User: The target, a putative pterin-4-alpha-carbinolamine dehydratase from Methanobacteriaceae, ends in an acidic glutamate just past a helix. How does this antibody Fv meet it?

Target sequence: MSLPQLLSQKEIEQNSSQLDNWSVLENRYLVSVFEFPDFVNALEFTVKVGLVAEEMQHHPEINLSWGKVALEITTDDMGGLTELDFLFALKVNKLFE

Starting Fv: VH: EVQLQQSGAELVKPGASVKLSCTASGFSITTRSIHWVKQRPEQGLEWIGRIRLRLGSTKYDPKFQGKATITADTSSNSAYLQLSSLTSEDTAVYYCSRRNSLDDPDYWGQGTLVTVSA VL: DIQMTQSPSSLSASLGGKVTITCKASQDIYNDLAWYQHKPGKGPRLLIHYADKLQPGIPSRFSGSGSGRDYSFSISNLEPEDIATYYCLQDLYTSTFGGGTKLEIK

The predicted pose of the binder on its target:
């Protein structure tokens, strides 16, 4: 089984420059906020995000509120950001398009 | 019912610019990326770029930087491809497309022929 | 940017046979690879996405596989309507088509 490697600061900058709509917090977290016209659309998005997380076996913190889904992800086992965090963010962006 | 309707064929002179349109029906362009693809018979398919309105993002293949400009107008539900400083190498069919998502198929416009002729 | 190397550029095969086309990416694309069929006078048709996921309505004789940088696409039980040019497309951050493979059936 291959475990993800902790990314260097340069690698984080490289990955972040290619990633739309996400911010790096403390070189440790990827965060984003997604907005919707109502709660139902935000809930539907939350379910799709959850399915991506389960498929990857890599899970974010999800905050669902009226018209808004806030996401935060990190690789806790490694204490920072790995390729899996960025891959997750890419997959989420494709849900949102 | 999802459709992408492209503007008609263009005959243009070298050095000029042209602006092609792609009008969506059955979905809003604010919810999906619109991609542009160039097709020349001997050169195959080339991805030009995409606009992702929901994320405020536009990306281009490096070969088309400075050549192509992709914009959109949400009120007309249309995306546009502008090609500048036209040469004979810009003679091609140009497609717009909406890429598939998790559960959705992709959709393509019918293509627009651009002919660059002196 | 990510380059895609598609092989072979052309193929000839018999009806009922099997062909395999490959694409190699210049870096890991995490299975974000699609296969398209393109016939003259028509827009491209998506066959497979995420390396191995068959699109609804596409016959199971089409298949895809691969991971990392190396991807394969196969057509078994070739039929006359399979005459077309086939392209891989990586879609990770931006998109890049492979050079294409013209398939002829003799």
């Amino acid at each position: 089984m291959s475990l993800p490697q902790l990314l260097s600061q340069k690698e984080i900058e490289q990955n972040s420059s290619q990633l739309d709509n996400w911010s790096v917090l403390e070189n440790r977290y990827l965060v984003s906020v997604f907005e919707f016209p109502d709660f139902v659309n935000a809930l539907e998005f939350t379910v799709k995000v959850g399915l991506v997380a389960e498929e990857m076996q890599h899970h974010p913190e999800i905050n669902l509120s009226w018209g808004k889904v806030a996401l935060e992800i990190t690789t806790d086992d490694m204490g920072g950001l790995t390729e899996l965090d960025f891959l997750f963010a890419l997959k989420v962006n494709k849900l949102f398009e | 019912e999802v459709q992408l309707q492209q503007s008609g064929a263009e005959l243009v002179k070298p050095g000029a610019s042209v602006k092609l349109s792609c009008t969506a029906s059955g979905f809003s362009i604010t919810t999906r990326s619109i991609h542009w693809v160039k097709q020349r018979p001997e050169q195959g398919l080339e991805w030009i770029g995409r606009i992702r309105l929901r994320l405020g993002s536009t990306k281009y293949d490096p070969k088309f930087q400075g050549k192509a400009t992709i914009t959109a107008d949400t009120s007309s539900n249309s995306a546009y491809l502008q090609l500048s400083s036209l040469t004979s190498e810009d003679t091609a069919v140009y497609y717009c497309s909406r890429r598939n998502s998790l559960d959705d198929p992709d959709y393509w416009g019918q293509g627009t022929l651009v002919t660059v002729s002196a | 940017d990510i380059q895609m190397t598609q092989s072979p550029s052309s193929l000839s095969a018999s009806l009922g046979g099997k062909v395999t086309i490959t694409c190699k990416a210049s870096q890991d694309i995490y299975n974000d690879l699609a296969w398209y069929q393109h016939k003259p006078g028509k827009g491209p048709r998506l066959l497979i996405h995420y390396a191995d996921k068959l699109q609804p309505g596409i016959p199971s004789r089409f298949s895809g596989s691969g991971s990392g940088r190396d991807y394969s696409f196969s057509i078994s039980n070739l039929e006359p309507e399979d005459i077309a040019t086939y392209y891989c497309l990586q879609d990770l951050y931006t998109s890049t088509f492979g050079g294409g493979t013209k398939l002829e059936i003799k």

Advisor: Heavy-chain loops surround that glutamate, E97, along with the target's F96 and D20, while the light chain lies against the helix carrying L87, L90 and K94. The structures, and every verdict on binding, are computed rather than measured. Numbering runs sequentially along each chain, and each variant is compared with the parent sequence, the best design so far.

User: Take heavy-chain T31->Q + R54->P. T31 grazes target F96 and E97, while R54 rests on both and hydrogen-bonds to the F96 backbone. Is this variant predicted to bind worse?

Advisor: Yes, far worse, and no reliable pose emerges. Proline cannot supply arginine's hydrogen bond and may distort CDR-H2, but neither edit is isolated.

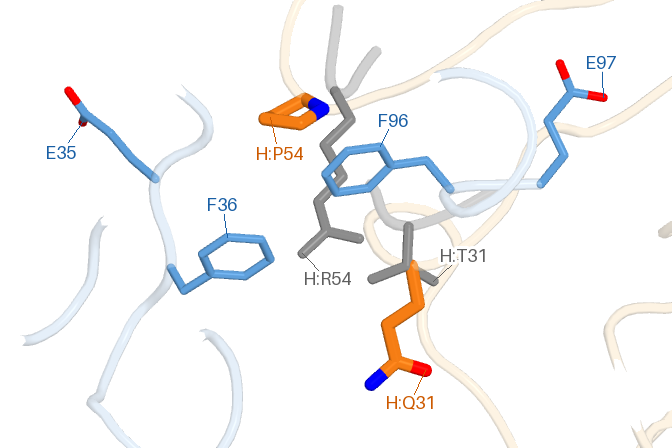
Heavy-chain T31->Q + R54->P near target F96 and E97, with old side chains gray, new ones orange and target residues blue. Dashes in these pictures mark polar contacts in a single prediction; the text follows the consensus of the predictions, so the two can differ.

User: In heavy-chain S33->A + S57->D, the old serines hydrogen-bond to target E97 and D20, respectively. True or false: the modelling favors this variant.

Advisor: True; predicted binding improves, and both edits carry forward. A33 packs against E97 and keeps its backbone hydrogen bond. D57 puts a negative charge beside D20, and heavy-chain R54 loses its bond to F96, so the contacts do not readily explain the gain.

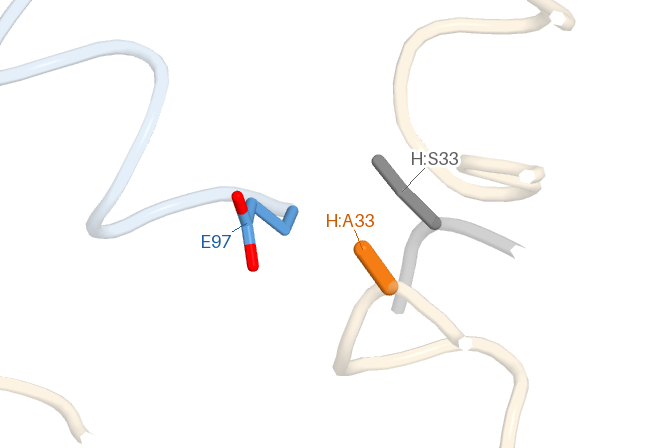
Heavy-chain S33->A beside target E97.

User: Light-chain L92, in CDR-L3, only brushes target L87, L90 and K94. Predict which way L92->Y shifts affinity.

Advisor: Downward; predicted affinity drops sharply, and the complex cannot be placed with confidence. The larger ring may be hard to accommodate in this parent sequence, though no contacts are available to show it.

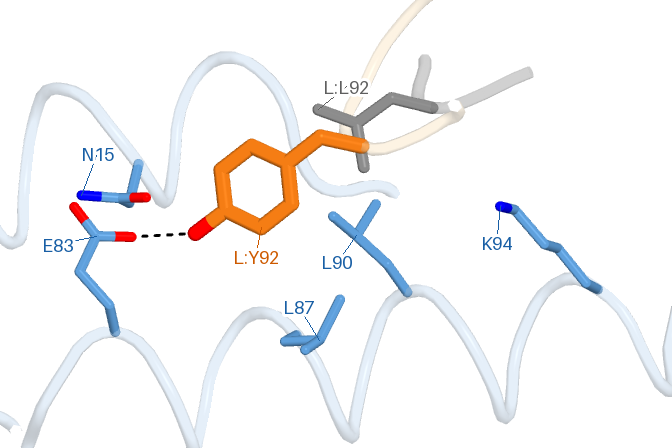
Light-chain L92->Y near target L87, L90 and K94.

User: Heavy-chain R99, in CDR-H3, has no lasting contact with the target. Does R99->G compromise predicted binding?

Advisor: Yes, severely, leaving no dependable pose. Lost contacts cannot explain it. Glycine may loosen the loop in this particular sequence.

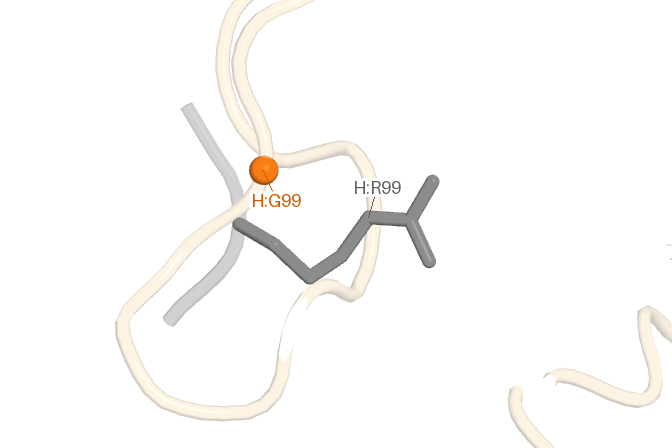
Heavy-chain R99->G, with no target residue near enough to draw.

User: Light-chain D32, in CDR-L1, forms a salt bridge with target K94. Should D32->L be avoided?

Advisor: No, it boosts predicted binding and joins the parent sequence. L32 packs against K94, and heavy-chain R32 gains contacts with F96 and E97. Lysine has a long hydrocarbon stem, and light-chain D91 already pairs with its charge, so a nonpolar neighbor may serve better than another acid.

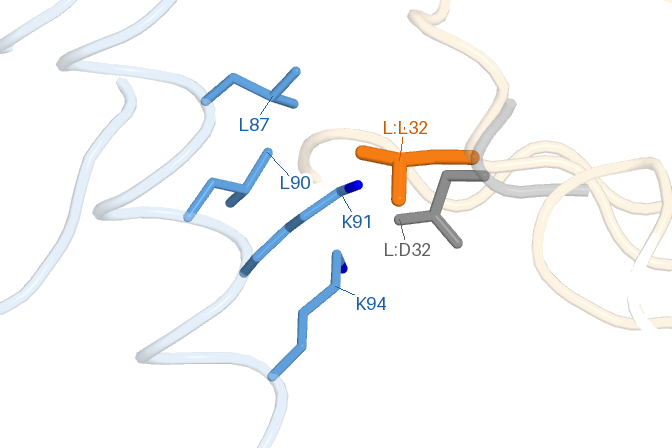
Light-chain D32->L among target L87, L90, K91 and K94.

User: Heavy-chain D103, in CDR-H3, makes no consistent target contact. Is the D103->L variant expected to bind worse?

Advisor: Yes, much worse, with no trustworthy pose. The aspartate may support the loop's shape or charge balance, but the contacts offer no explanation.

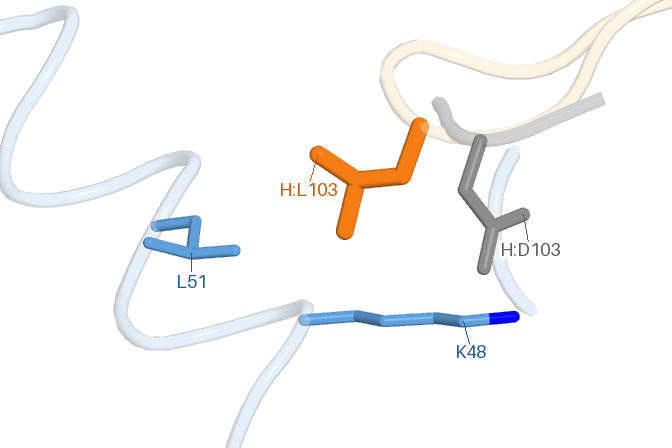
Heavy-chain D103->L near target K48 and L51.

User: Heavy-chain R52, in CDR-H2, forms salt bridges with target D20 and E97 and leans on F96. True or false: R52->K would favor binding in the model.

Advisor: False; it is predicted to disfavor binding. K52 keeps only the E97 bridge, heavy-chain R50 switches from E97 to D20, and heavy-chain L55 comes away from N93 and F96. Arginine's broad guanidinium group can probably span both acids where lysine's compact tip cannot.

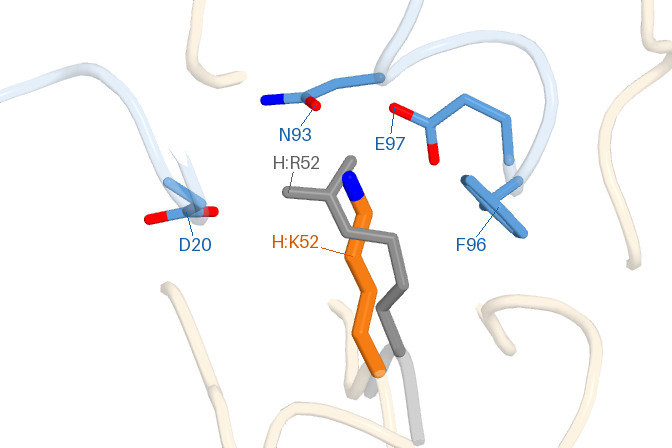
Heavy-chain R52->K among target D20, F96 and E97.

User: Consider heavy-chain R32->H + R54->K + D103->K. R32 packs on target F96 and E97 and bonds to the E97 backbone. R54 bonds to the E35 backbone and lies against F36 and F96, while D103 has no stable contact. Which way does predicted affinity move?

Advisor: Steeply downward, and the pose is unresolved. Losing the arginines' reach could matter, as could reversing the charge at 103, but the blame cannot be divided.

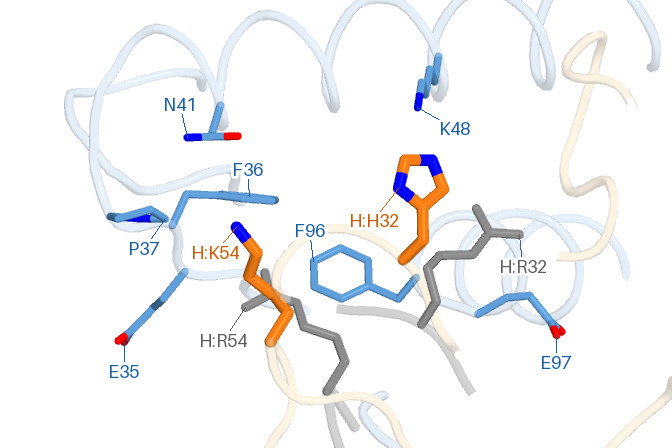
Heavy-chain R32->H + R54->K near target E35, F36, F96 and E97.

User: Light-chain L92 now packs against target L90, with its backbone hydrogen-bonded to K94. Does L92->Y compromise predicted binding in this parent sequence?

Advisor: No, it is a predicted improvement, and it is kept. Y92 retains the L90 packing and hydrogen-bonds to E83, while light-chain Y93 gains contacts with N15 and L19. Light-chain L32 and D91 lose their packing and salt bridge with K94. Only light-chain D32->L separates this from the earlier attempt, so that edit may let the ring settle.

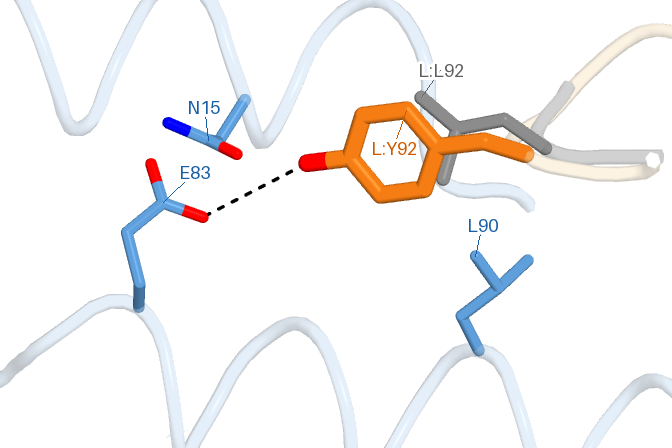
Light-chain L92->Y near target N15, E83 and L90.

User: Heavy-chain L55, in CDR-H2, nestles against target N21, F34, N93 and F96. Should L55->M be avoided?

Advisor: As a lone edit here, yes; predicted binding falls heavily. M55 touches only N21 and F96, and heavy-chain R32, A33 and R50 lose contacts with F96 or E97. Flexible methionine seems to fill this hollow less well, at least with its present neighbors.

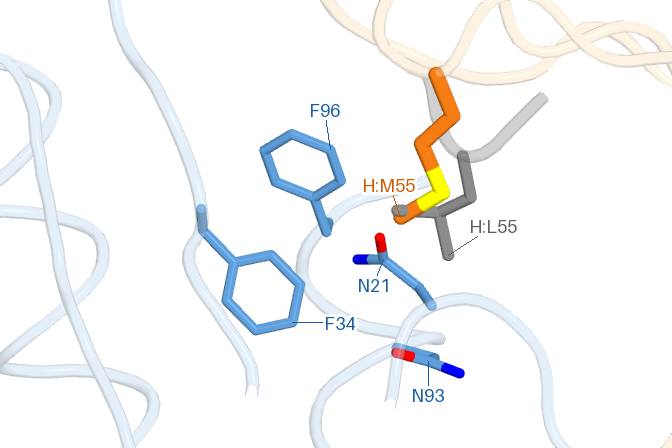
Heavy-chain L55->M among target N21, F34, N93 and F96.

User: Take heavy-chain L55->M + D57->S + S101->V. L55 sits as before, D57 presses against the like-charged target D20, and S101 hydrogen-bonds to the target's L95 backbone. Is this variant predicted to bind worse?

Advisor: No, better, and all three edits carry forward. M55 packs against D20, N21, N93 and F96, S57 hydrogen-bonds to D20, and V101 rests on L95 and E97. Light-chain D91 regains its K94 salt bridge. Relieved repulsion and added nonpolar packing may help methionine fit or offset its cost, but neither companion edit is tested alone.

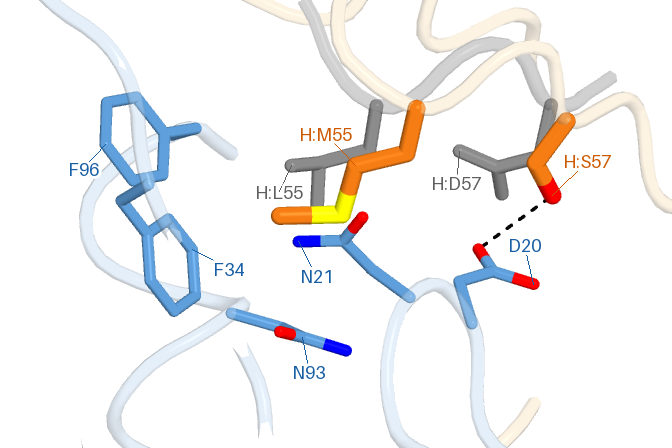
Heavy-chain L55->M + D57->S near target D20, N21, N93 and F96.

User: Consider heavy-chain R99->N + light-chain L32->D + light-chain Y92->L. R99 now lies against target E97, L32 against K94, and Y92 touches E83, L90 and K94. True or false: the model favors this combination.

Advisor: False; it strongly disfavors binding and gives no credible pose. Undoing the nonpolar packing on K94 may contribute, as may altering CDR-H3, but their effects are entangled.

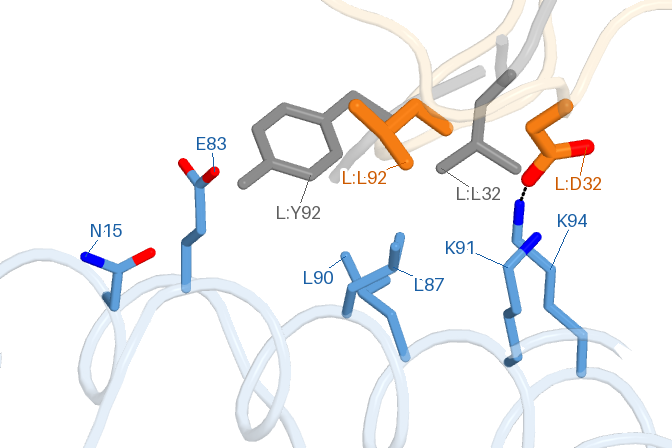
Light-chain L32->D + Y92->L near target E83, L90 and K94.

User: In heavy-chain T31->S + light-chain Y92->L, T31 grazes target F96, while Y92 hydrogen-bonds to E83, packs on L90 and bonds to K94 through its backbone. Predict the shift in affinity.

Advisor: Neither direction; predicted affinity is about unchanged, and the parent sequence stays. S31 still grazes F96, and L92 keeps the L90 and K94 contacts. The E83 bond goes, as does light-chain Y93's bond to N15, but light-chain K53 gains a salt bridge with E55. The tyrosine hydroxyl therefore seems dispensable here.

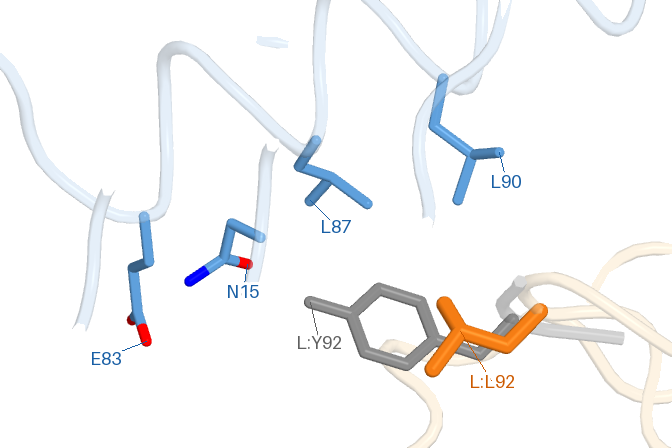
Light-chain Y92->L near target E83, L87 and L90.

User: In heavy-chain S28->T + R99->G, S28 has no persistent target contact and R99 rests on E97. Does the pair compromise predicted binding?

Advisor: Yes, greatly, with no convincing pose. This resembles the result for R99->G alone, so an unsupported glycine is a plausible cause, though S28->T may contribute.

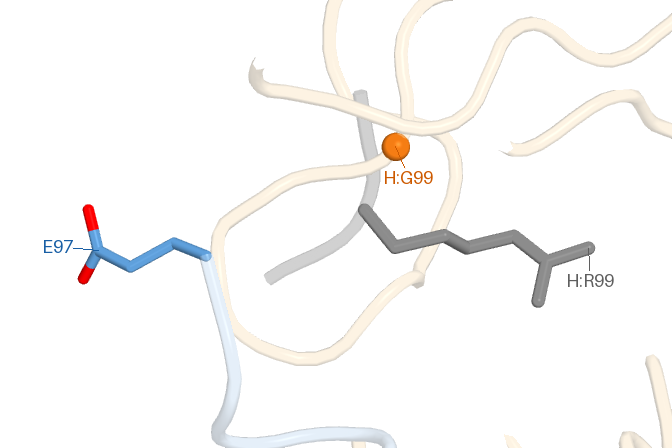
Heavy-chain S28->T + R99->G, shown at position 99 beside target E97.

User: Heavy-chain R32, in CDR-H1, packs against target F96 and hydrogen-bonds to the E97 backbone. Should R32->K be avoided?

Advisor: Yes, predicted binding drops a long way. K32 only skims E97, and heavy-chain A33, H35 and R54 lose hydrogen bonds to F96, E97 and E35, respectively. Charge alone appears insufficient; arginine's length and flat, hydrogen-bonding head probably help seat the target's tail.

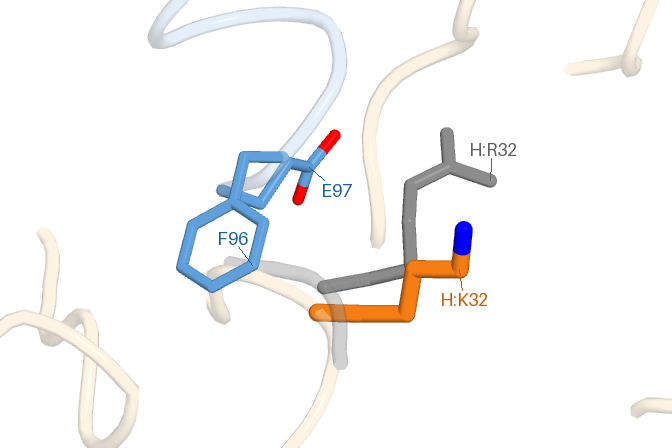
Heavy-chain R32->K beside target F96 and E97.

User: Take heavy-chain R99->G + P105->E, both in CDR-H3. R99 rests on target E97, and P105 has no regular target contact. Is this variant expected to bind worse?

Advisor: No, it is expected to bind better, and both edits are kept. G99 hardly reaches E97, and E105 makes no steady contact. Heavy-chain R32 gains a backbone-to-backbone bond with E97 while losing its F96 packing. Because R99->G fares badly without it, P105->E may let the loop accommodate glycine, though the contacts do not show how.

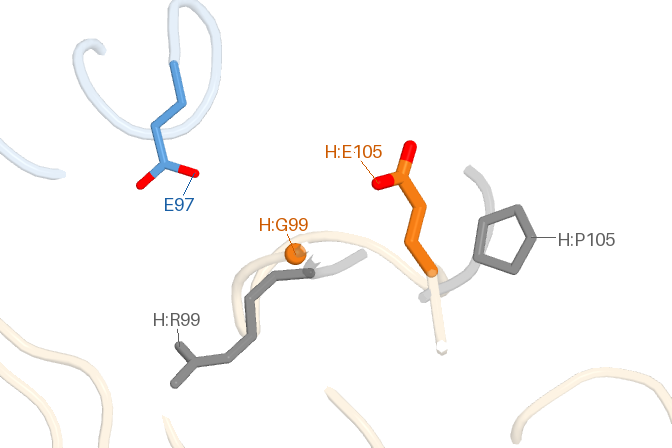
Heavy-chain R99->G + P105->E, with target E97 drawn.

User: Which design comes out best overall?

Advisor: That variant, which has a confidently modelled interface and is predicted to bind far better than the start. It carries heavy-chain S33->A + L55->M + R99->G + S101->V + P105->E and light-chain D32->L + L92->Y.

Final Fv: VH: EVQLQQSGAELVKPGASVKLSCTASGFSITTRAIHWVKQRPEQGLEWIGRIRLRMGSTKYDPKFQGKATITADTSSNSAYLQLSSLTSEDTAVYYCSRGNVLDDEDYWGQGTLVTVSA VL: DIQMTQSPSSLSASLGGKVTITCKASQDIYNLLAWYQHKPGKGPRLLIHYADKLQPGIPSRFSGSGSGRDYSFSISNLEPEDIATYYCLQDYYTSTFGGGTKLEIK

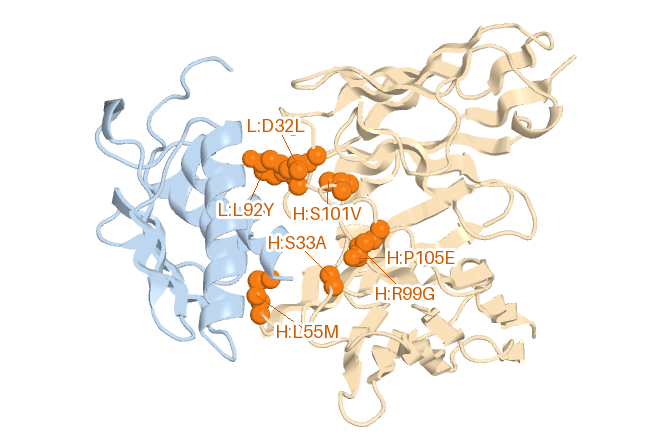
The final complex, with the target pale blue, the binder pale orange and side chains that differ from the start as orange spheres.

User: What does this target want from a binder?

Advisor: The predictions favor basic and hydrogen-bonding side chains around its acidic D20 and E97. Heavy-chain R52 bridges both, R50, K59 and S57 engage D20, and R32, R54 and N100 hold the tail from K94 to E97. Small heavy-chain A33 fits against E97, and a nonpolar residue at heavy-chain 55 covers N21, N93 and F96.

Along the target's helix, they favor nonpolar packing with selected polar partners. Light-chain L32 lies on K94 while D91 pairs with its charge. Light-chain tyrosines at 30, 92 and 93 cover L87 and L90, although leucine can serve at 92, and light-chain Y50 bonds to E55 and K91.

They disfavor lysine in place of heavy-chain R32 or R52, and every variant replacing heavy-chain R54 or D103 fares poorly. Heavy-chain M55 is favored only alongside S57 and V101, heavy-chain G99 only with E105, and light-chain Y92 only once L32 is present, so avoid transplanting them alone.